Side-chain swaps in a minibinder against a DUF2726 protein

The target is a DUF2726 domain-containing protein from Eubacteriales: MEEYIEKILSERGYLYKTEAKVEGLKNKSSLRIDAVILKDEKSISKDILNDNEISCSIELDGQFHFKETSFGNDLKGQLERDGIKNEFSIERKIPLLRVHYEDGLKYDKLEKIVVDFIENVNSKNIDNVITYSECYPEDMRILASYEEIKEDII

The starting minibinder has 63 residues: NYLGLSEAERVQIWIPIAERLIRRLNPSVREAFARRFERARRAGSLQELTQAVADMIKEIRRQ

All structures and binding effects described here are computed, not measured. The site is mainly a helical stretch of the target, running from acidic Asp139 along a largely hydrophobic strip of Met140, Ile142, Leu143, Tyr146, Ile149 and Ile153. The binder meets it with its opening loop and its first and third helices. Below, residues numbered up to 63 are the binder's, and higher numbers are the target's. Each design is made from the template, meaning the best design so far.

The first design puts glutamine in place of Asn1 and arginine in place of Tyr2. Calculations indicate that the pair disfavors complex formation, so the template stands. In the template, Asn1 rests on the target's Leu79, while Tyr2 hydrogen-bonds to Asp139 and lies against Met140 and Leu143. A charge may suit those last two poorly, but the variant cannot be placed reliably enough to check.

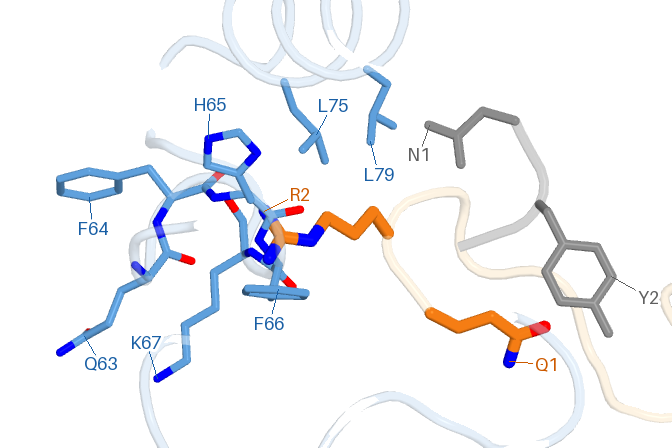
Arginine in place of Tyr2 and glutamine in place of Asn1, overlaid on the template's pose near Phe66 and Leu79, with old side chains gray, new ones orange and target residues blue. Each close-up shows one of several predicted models, with close polar atoms joined by dashes; the text follows the consensus of the predictions, so the two can differ.

With phenylalanine in place of Asn1 and lysine in place of Leu21, the predicted interaction suffers badly, and neither swap is kept. Leu21 normally sits against the target's Tyr146 and Ile153, where burying a lysine could be costly. No dependable structure emerges, and either swap could be responsible.

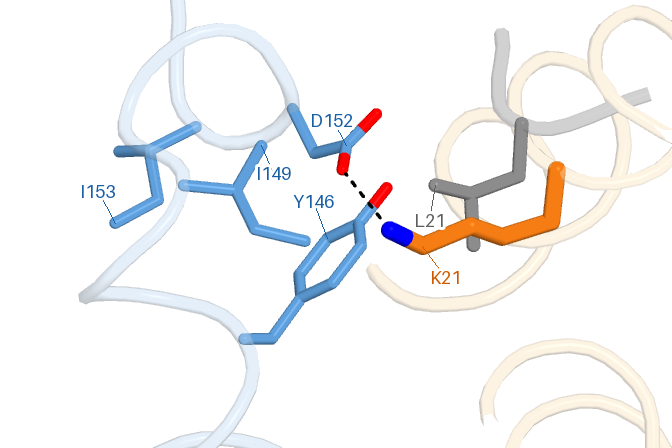
Lysine in place of Leu21, with target Tyr146, Ile149, Asp152 and Ile153.

The expected effect of isoleucine in place of Tyr2 and methionine in place of Arg61 is that binding hardly changes, so the template stays. Ile2 loses the hydrogen bond but still touches Asp139, Met140 and Leu143. Met61 trades polar links to Asn128 and Glu148 for contact with Ile149. Elsewhere, Leu3 reaches Phe66 and Trp14 hydrogen-bonds to Asp139, so gains may offset losses.

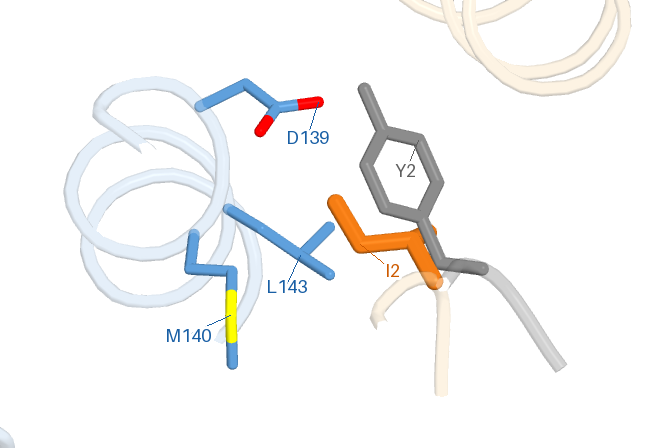
Isoleucine in place of Tyr2, with target Asp139, Met140 and Leu143.

With tyrosine in place of Leu3 and serine in place of Thr50, the binder likely ranks above the template, and both swaps are carried forward. Tyr3, in the loop, keeps leucine's contact with Met140 but leaves Leu79. On the third helix, Ser50 touches Asp139 as threonine does, and Leu46 now joins it. The smaller serine may let that helix settle closer, though neither swap can be credited alone.

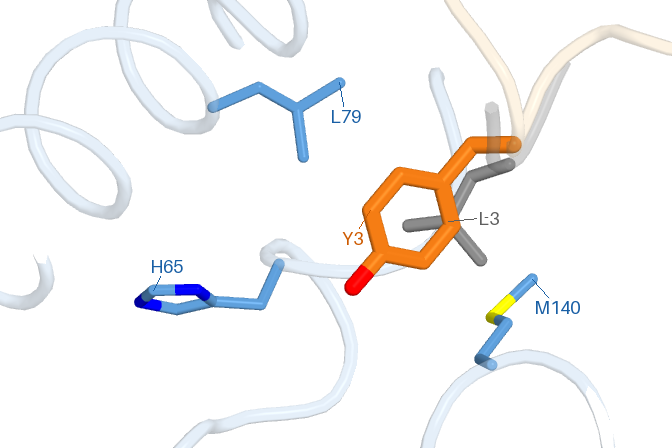
Tyrosine in place of Leu3, with target His65, Leu79 and Met140.

The model suggests that valine in place of Ile17 leaves affinity lower than before, so isoleucine stays. Both residues reach from the first helix to the target's Tyr146. Valine is one carbon smaller and presumably covers the ring less fully.

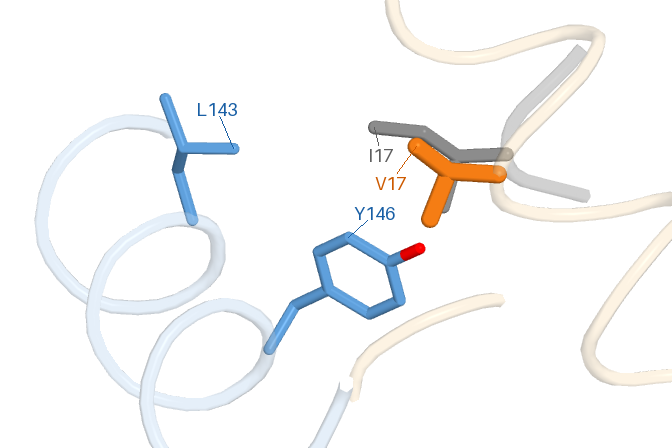
Valine in place of Ile17, with target Leu143 and Tyr146.

Put lysine in place of Arg10 and leucine in place of Ile57, and the design is predicted to bind much like the template, which is retained. Lys10 only grazes Asp139, where arginine forms a salt bridge. Leu57 preserves the contacts with Tyr146 and Ile149, and Arg20 picks up Ile154. The salt bridge seems dispensable in this combination.

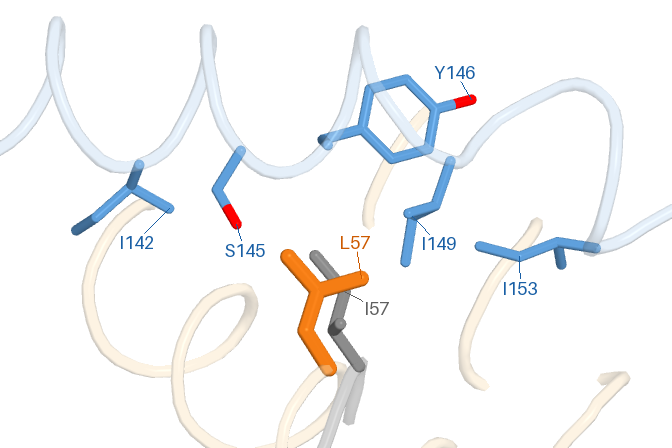
Leucine in place of Ile57, with target Ile142, Ser145, Tyr146 and Ile149.

The next design has histidine in place of Tyr2 and tyrosine in place of Ala54. Calculations indicate that this strongly disfavors complex formation, and it is dropped. There is no trustworthy pose to inspect. Histidine may cover Met140 and Leu143 less well than tyrosine, or a large ring may not fit where little Ala54 meets Ile142.

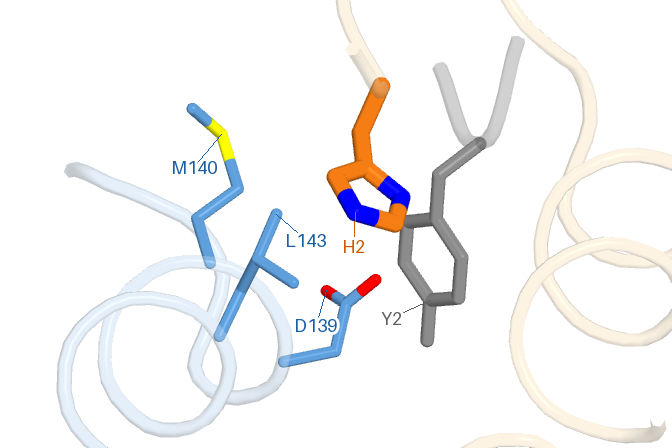
Histidine in place of Tyr2, with target Asp139, Met140 and Leu143.

With histidine in place of Ser50, the modelled interaction suffers, so serine stays. His50 keeps Asp139 and adds Ile142, while Arg24 and Arg61 gain polar links. However, Tyr2 comes away from Met140 and Leu143, and Leu21 from Ile153. Bulk at position 50 appears to shift the binder at the expense of hydrophobic contacts elsewhere.

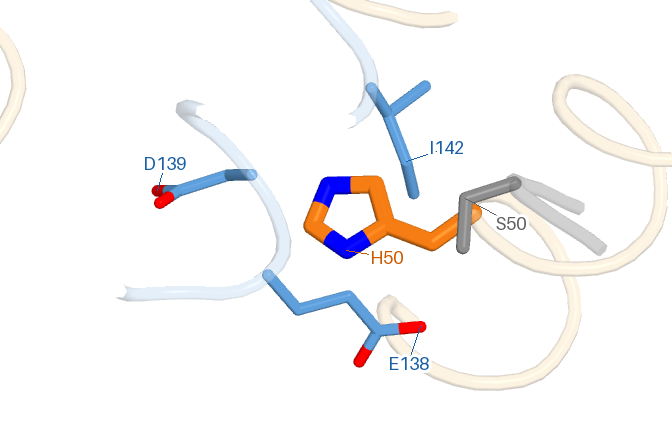
Histidine in place of Ser50, with target Glu138, Asp139 and Ile142.

With isoleucine in place of Trp14 and tryptophan in place of Arg24, the predicted effect is weaker binding, and both swaps are discarded. Trp14 spans Asp139, Ile142 and Leu143, whereas Ile14 makes no lasting contact, perhaps for lack of reach. Trp24 lies against Ile153 and Ile154 but gives up arginine's hydrogen bond to the Ile153 backbone. Leu21 also loses Ile153.

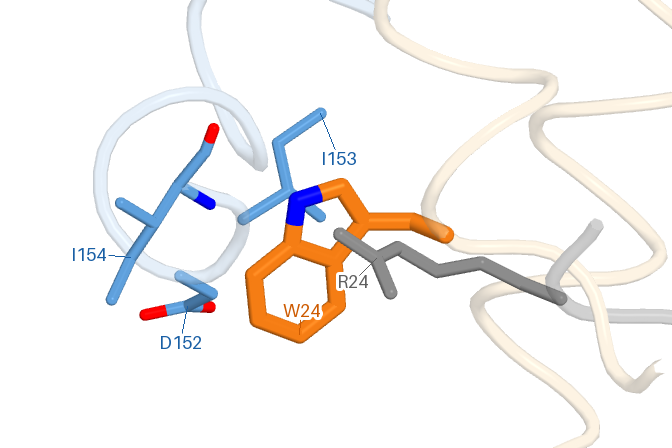
Tryptophan in place of Arg24, with target Asp152, Ile153 and Ile154.

With glutamate in place of Tyr2 and alanine in place of Ser50, the binder likely ranks far below the template, which stands. Both original residues touch the target's Asp139. Glutamate would bring a like charge near it and remove the ring from Met140 and Leu143. That is a plausible cause, but the variant's pose is uncertain and alanine may contribute.

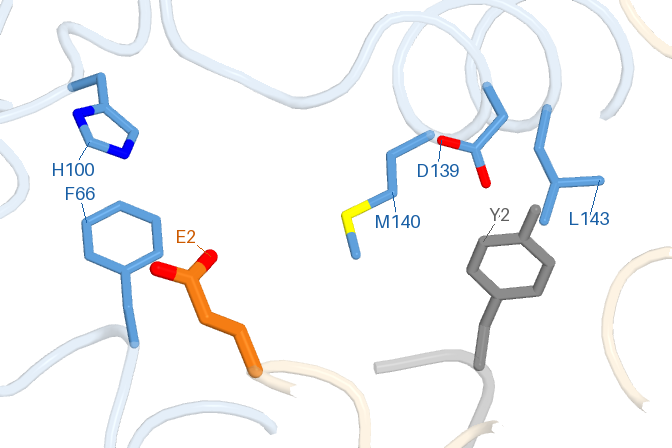
Glutamate in place of Tyr2, overlaid on the template's pose, with target Asp139, Met140 and Leu143.

The model suggests that isoleucine in place of Val53 and tyrosine in place of Arg61 leave affinity much lower, so neither is adopted. Locally, glancing contacts become fuller ones, with Ile53 on Ile142 and Tyr61 on Ile149, and Tyr3 gains a hydrogen bond to Asn86. Yet Trp14 loses Asp139, and Tyr146 loses both its hydrogen bond to Arg20 and its contact with Leu21. The altered third helix may be levering the first out of position.

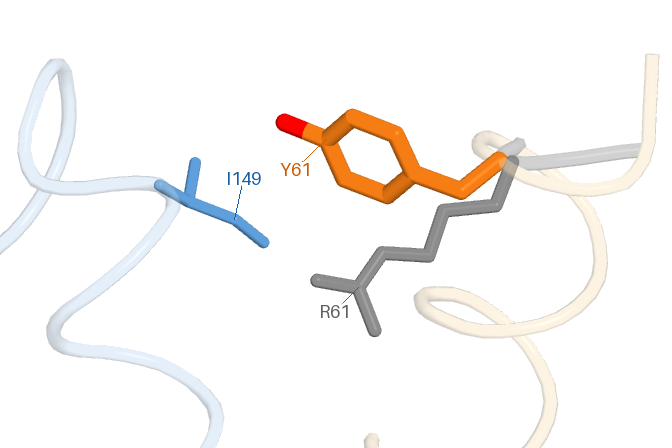
Tyrosine in place of Arg61, with the template overlaid on the new pose beside target Ile149.

Put threonine in place of Leu21, and the design is expected to be a weaker binder, so leucine remains. Leucine covers Tyr146 and Ile153, but threonine only brushes Tyr146, and Arg24 moves its hydrogen bond from the backbone of Ile153 to that of Ile149. This spot seems to need both length and nonpolar character.

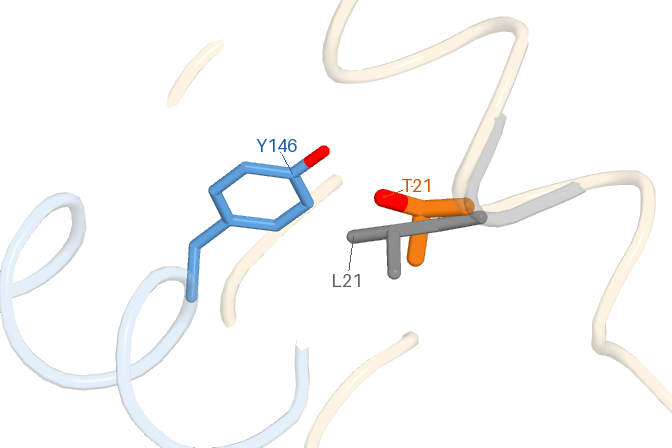
Threonine in place of Leu21, with the template overlaid on the new pose beside target Tyr146.

Calculations indicate that phenylalanine in place of both Tyr3 and Leu46 disfavors complex formation, and the template holds. Phe3 keeps Met140 and adds Leu79, while Phe46 stays on Asp139. Ile60 gains Ile149, but Ser50 leaves Asp139, Leu21 leaves Ile153, and Arg24 again switches to the Ile149 backbone. The rearrangement may cost more than the added contacts return.

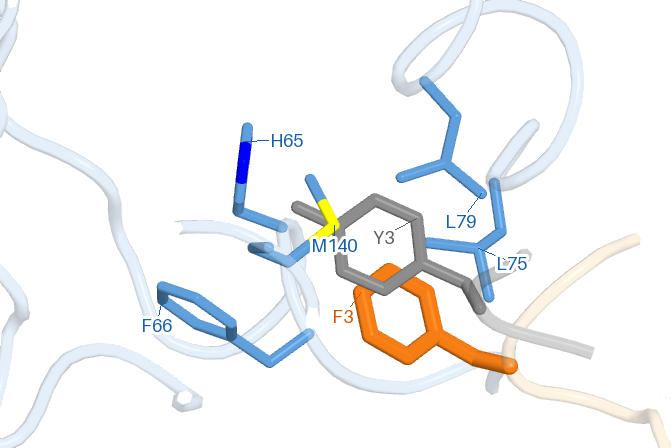
Phenylalanine in place of Tyr3, with target Phe66, Leu79 and Met140.

With phenylalanine in place of Trp14, the predicted interaction benefits, and this design becomes the template. Phe14 touches the same Asp139, Ile142 and Leu143, so the contacts do not explain the gain. Possibly the smaller ring fits more comfortably while keeping the reach that isoleucine lacks.

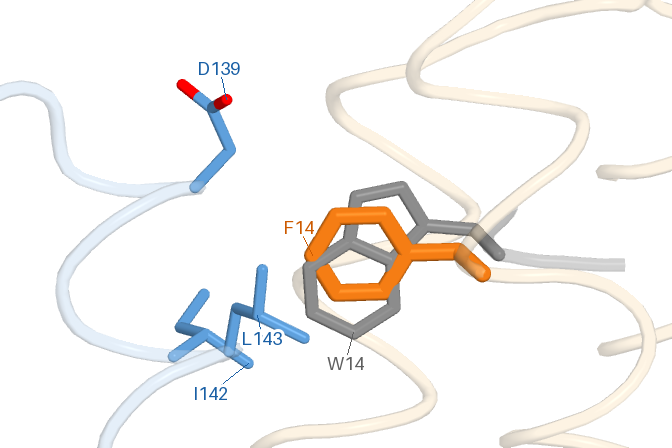
Phenylalanine in place of Trp14, with target Asp139, Ile142 and Leu143.

The expected effect of aspartate in place of Asn1 and tyrosine in place of Arg61 is that binding weakens, so both are set aside. Position 1 still touches Leu79, now joined by Tyr3. Tyr61 settles on Ile149, abandoning arginine's contact with Asp127 and hydrogen bond to Asn128, and Ile57 loses Ser145. These losses may matter, as may the more negative charge facing an acidic site.

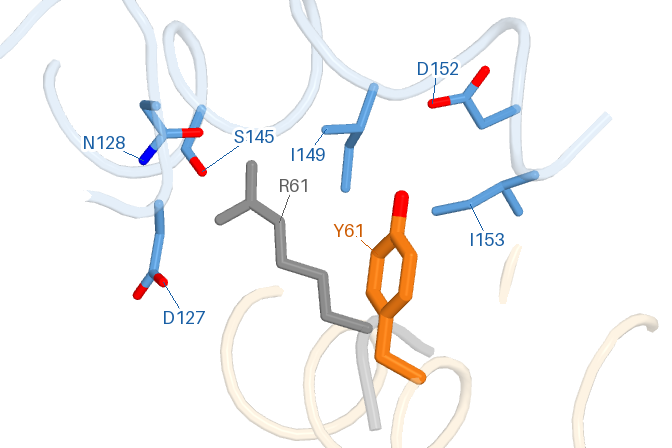
Tyrosine in place of Arg61, with target Asp127, Asn128 and Ile149.

With glutamine in place of Phe14 and glutamate in place of Ile57, the binder likely ranks far below the template and goes no further. Phe14 covers Ile142 and Leu143, and Ile57 covers Ser145, Tyr146 and Ile149. The variant has no convincing bound structure, but polar groups probably pay heavily for shedding water in this greasy middle of the site.

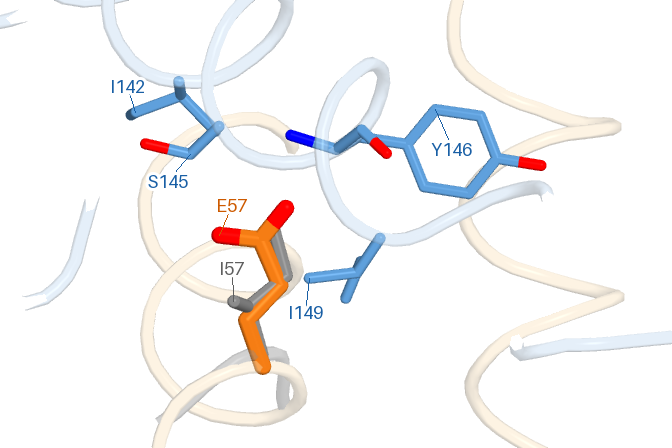
Glutamate in place of Ile57, overlaid on the template's pose, with target Ser145, Tyr146 and Ile149.

The model suggests that valine in place of Ile60 leaves affinity about where it is, and the template is unchanged. Both side chains merely skim the target's Ile153, so there is probably little contact to lose.

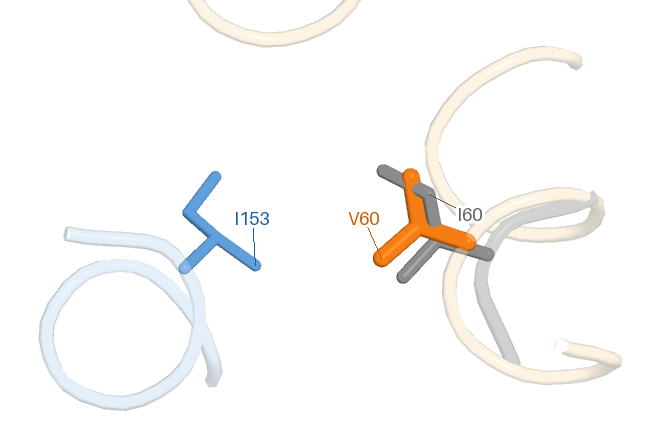
Valine in place of Ile60, with target Ile153.

Put arginine in place of Gln51 and tryptophan in place of Ile60, and the design is predicted to be a stronger binder, making it the new template. Both old residues scarcely reach the target. Arg51 now forms a salt bridge with Glu138, and the broad ring of Trp60 lies across Ile149, Asp152 and Ile153. Arg20 also gains hydrogen bonds to the backbones of Lys150 and Ile153. Extending the interface at both ends plausibly helps, though each swap's share is unknown.

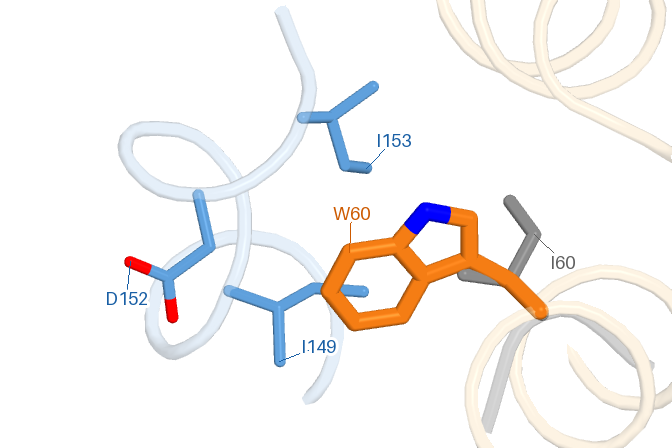
Tryptophan in place of Ile60, with target Ile149, Asp152 and Ile153.

Calculations indicate that serine in place of Arg10 and aspartate in place of Arg61 strongly disfavor complex formation, so both arginines stay. Arg10 pairs with Asp139, and Arg61 hydrogen-bonds to Asn128 and the Asp127 backbone. Earlier designs tolerate lysine at 10 and methionine at 61, so lost bonds alone seem an incomplete explanation. Removing positive charge while putting an acid near Asp127 may matter more, although no reliable pose confirms it.

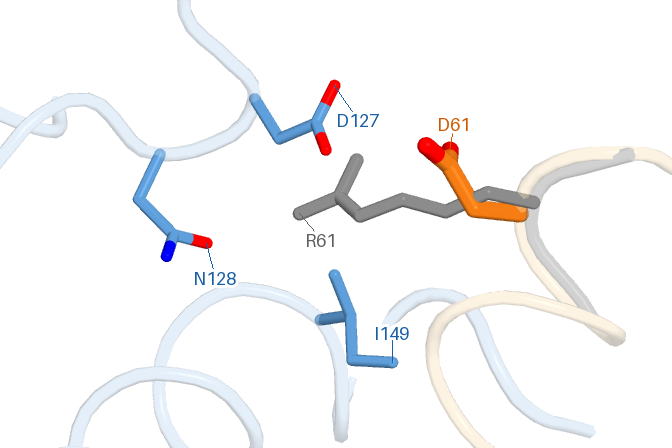
Aspartate in place of Arg61, overlaid on the template's pose, with target Asp127, Asn128 and Ile149.

The best design overall carries Tyr3, Phe14, Ser50, Arg51 and Trp60, and is predicted to bind far better than the start: NYYGLSEAERVQIFIPIAERLIRRLNPSVREAFARRFERARRAGSLQELSRAVADMIKEWRRQ

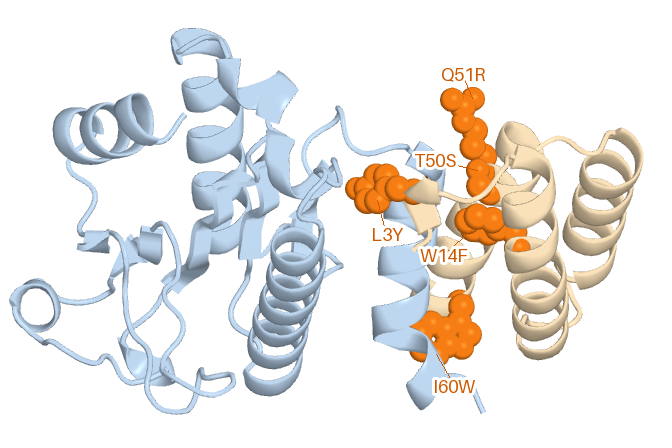
The final complex, with the target pale blue, the binder pale orange and the side chains that differ from the start as orange spheres.

The predictions favor a binder that covers the target's hydrophobic strip with well-sized nonpolar side chains. Single swaps give the clearest evidence, supporting phenylalanine at 14, isoleucine at 17 and leucine at 21. Paired swaps suggest that tyrosine or isoleucine serves at 2, and isoleucine or leucine at 57. Around this core, the predictions favor tyrosine at 3 together with a small serine at 50, and arginine at 51, facing Glu138, together with tryptophan at 60. Arginines at 10, 20, 24 and 61 supply further polar links.

The predictions argue against shortening 17 or 21 and against bulk at 50. Less certainly, because the swaps come in pairs, they discourage larger residues at 46, 53 and 54, charges at 2, 21 and 57, a nonaromatic residue at 14, and tyrosine or aspartate at 61. They also suggest judging any new contact by what it disturbs elsewhere, since several designs that add one loosen the first helix's hold on Tyr146 or Ile153.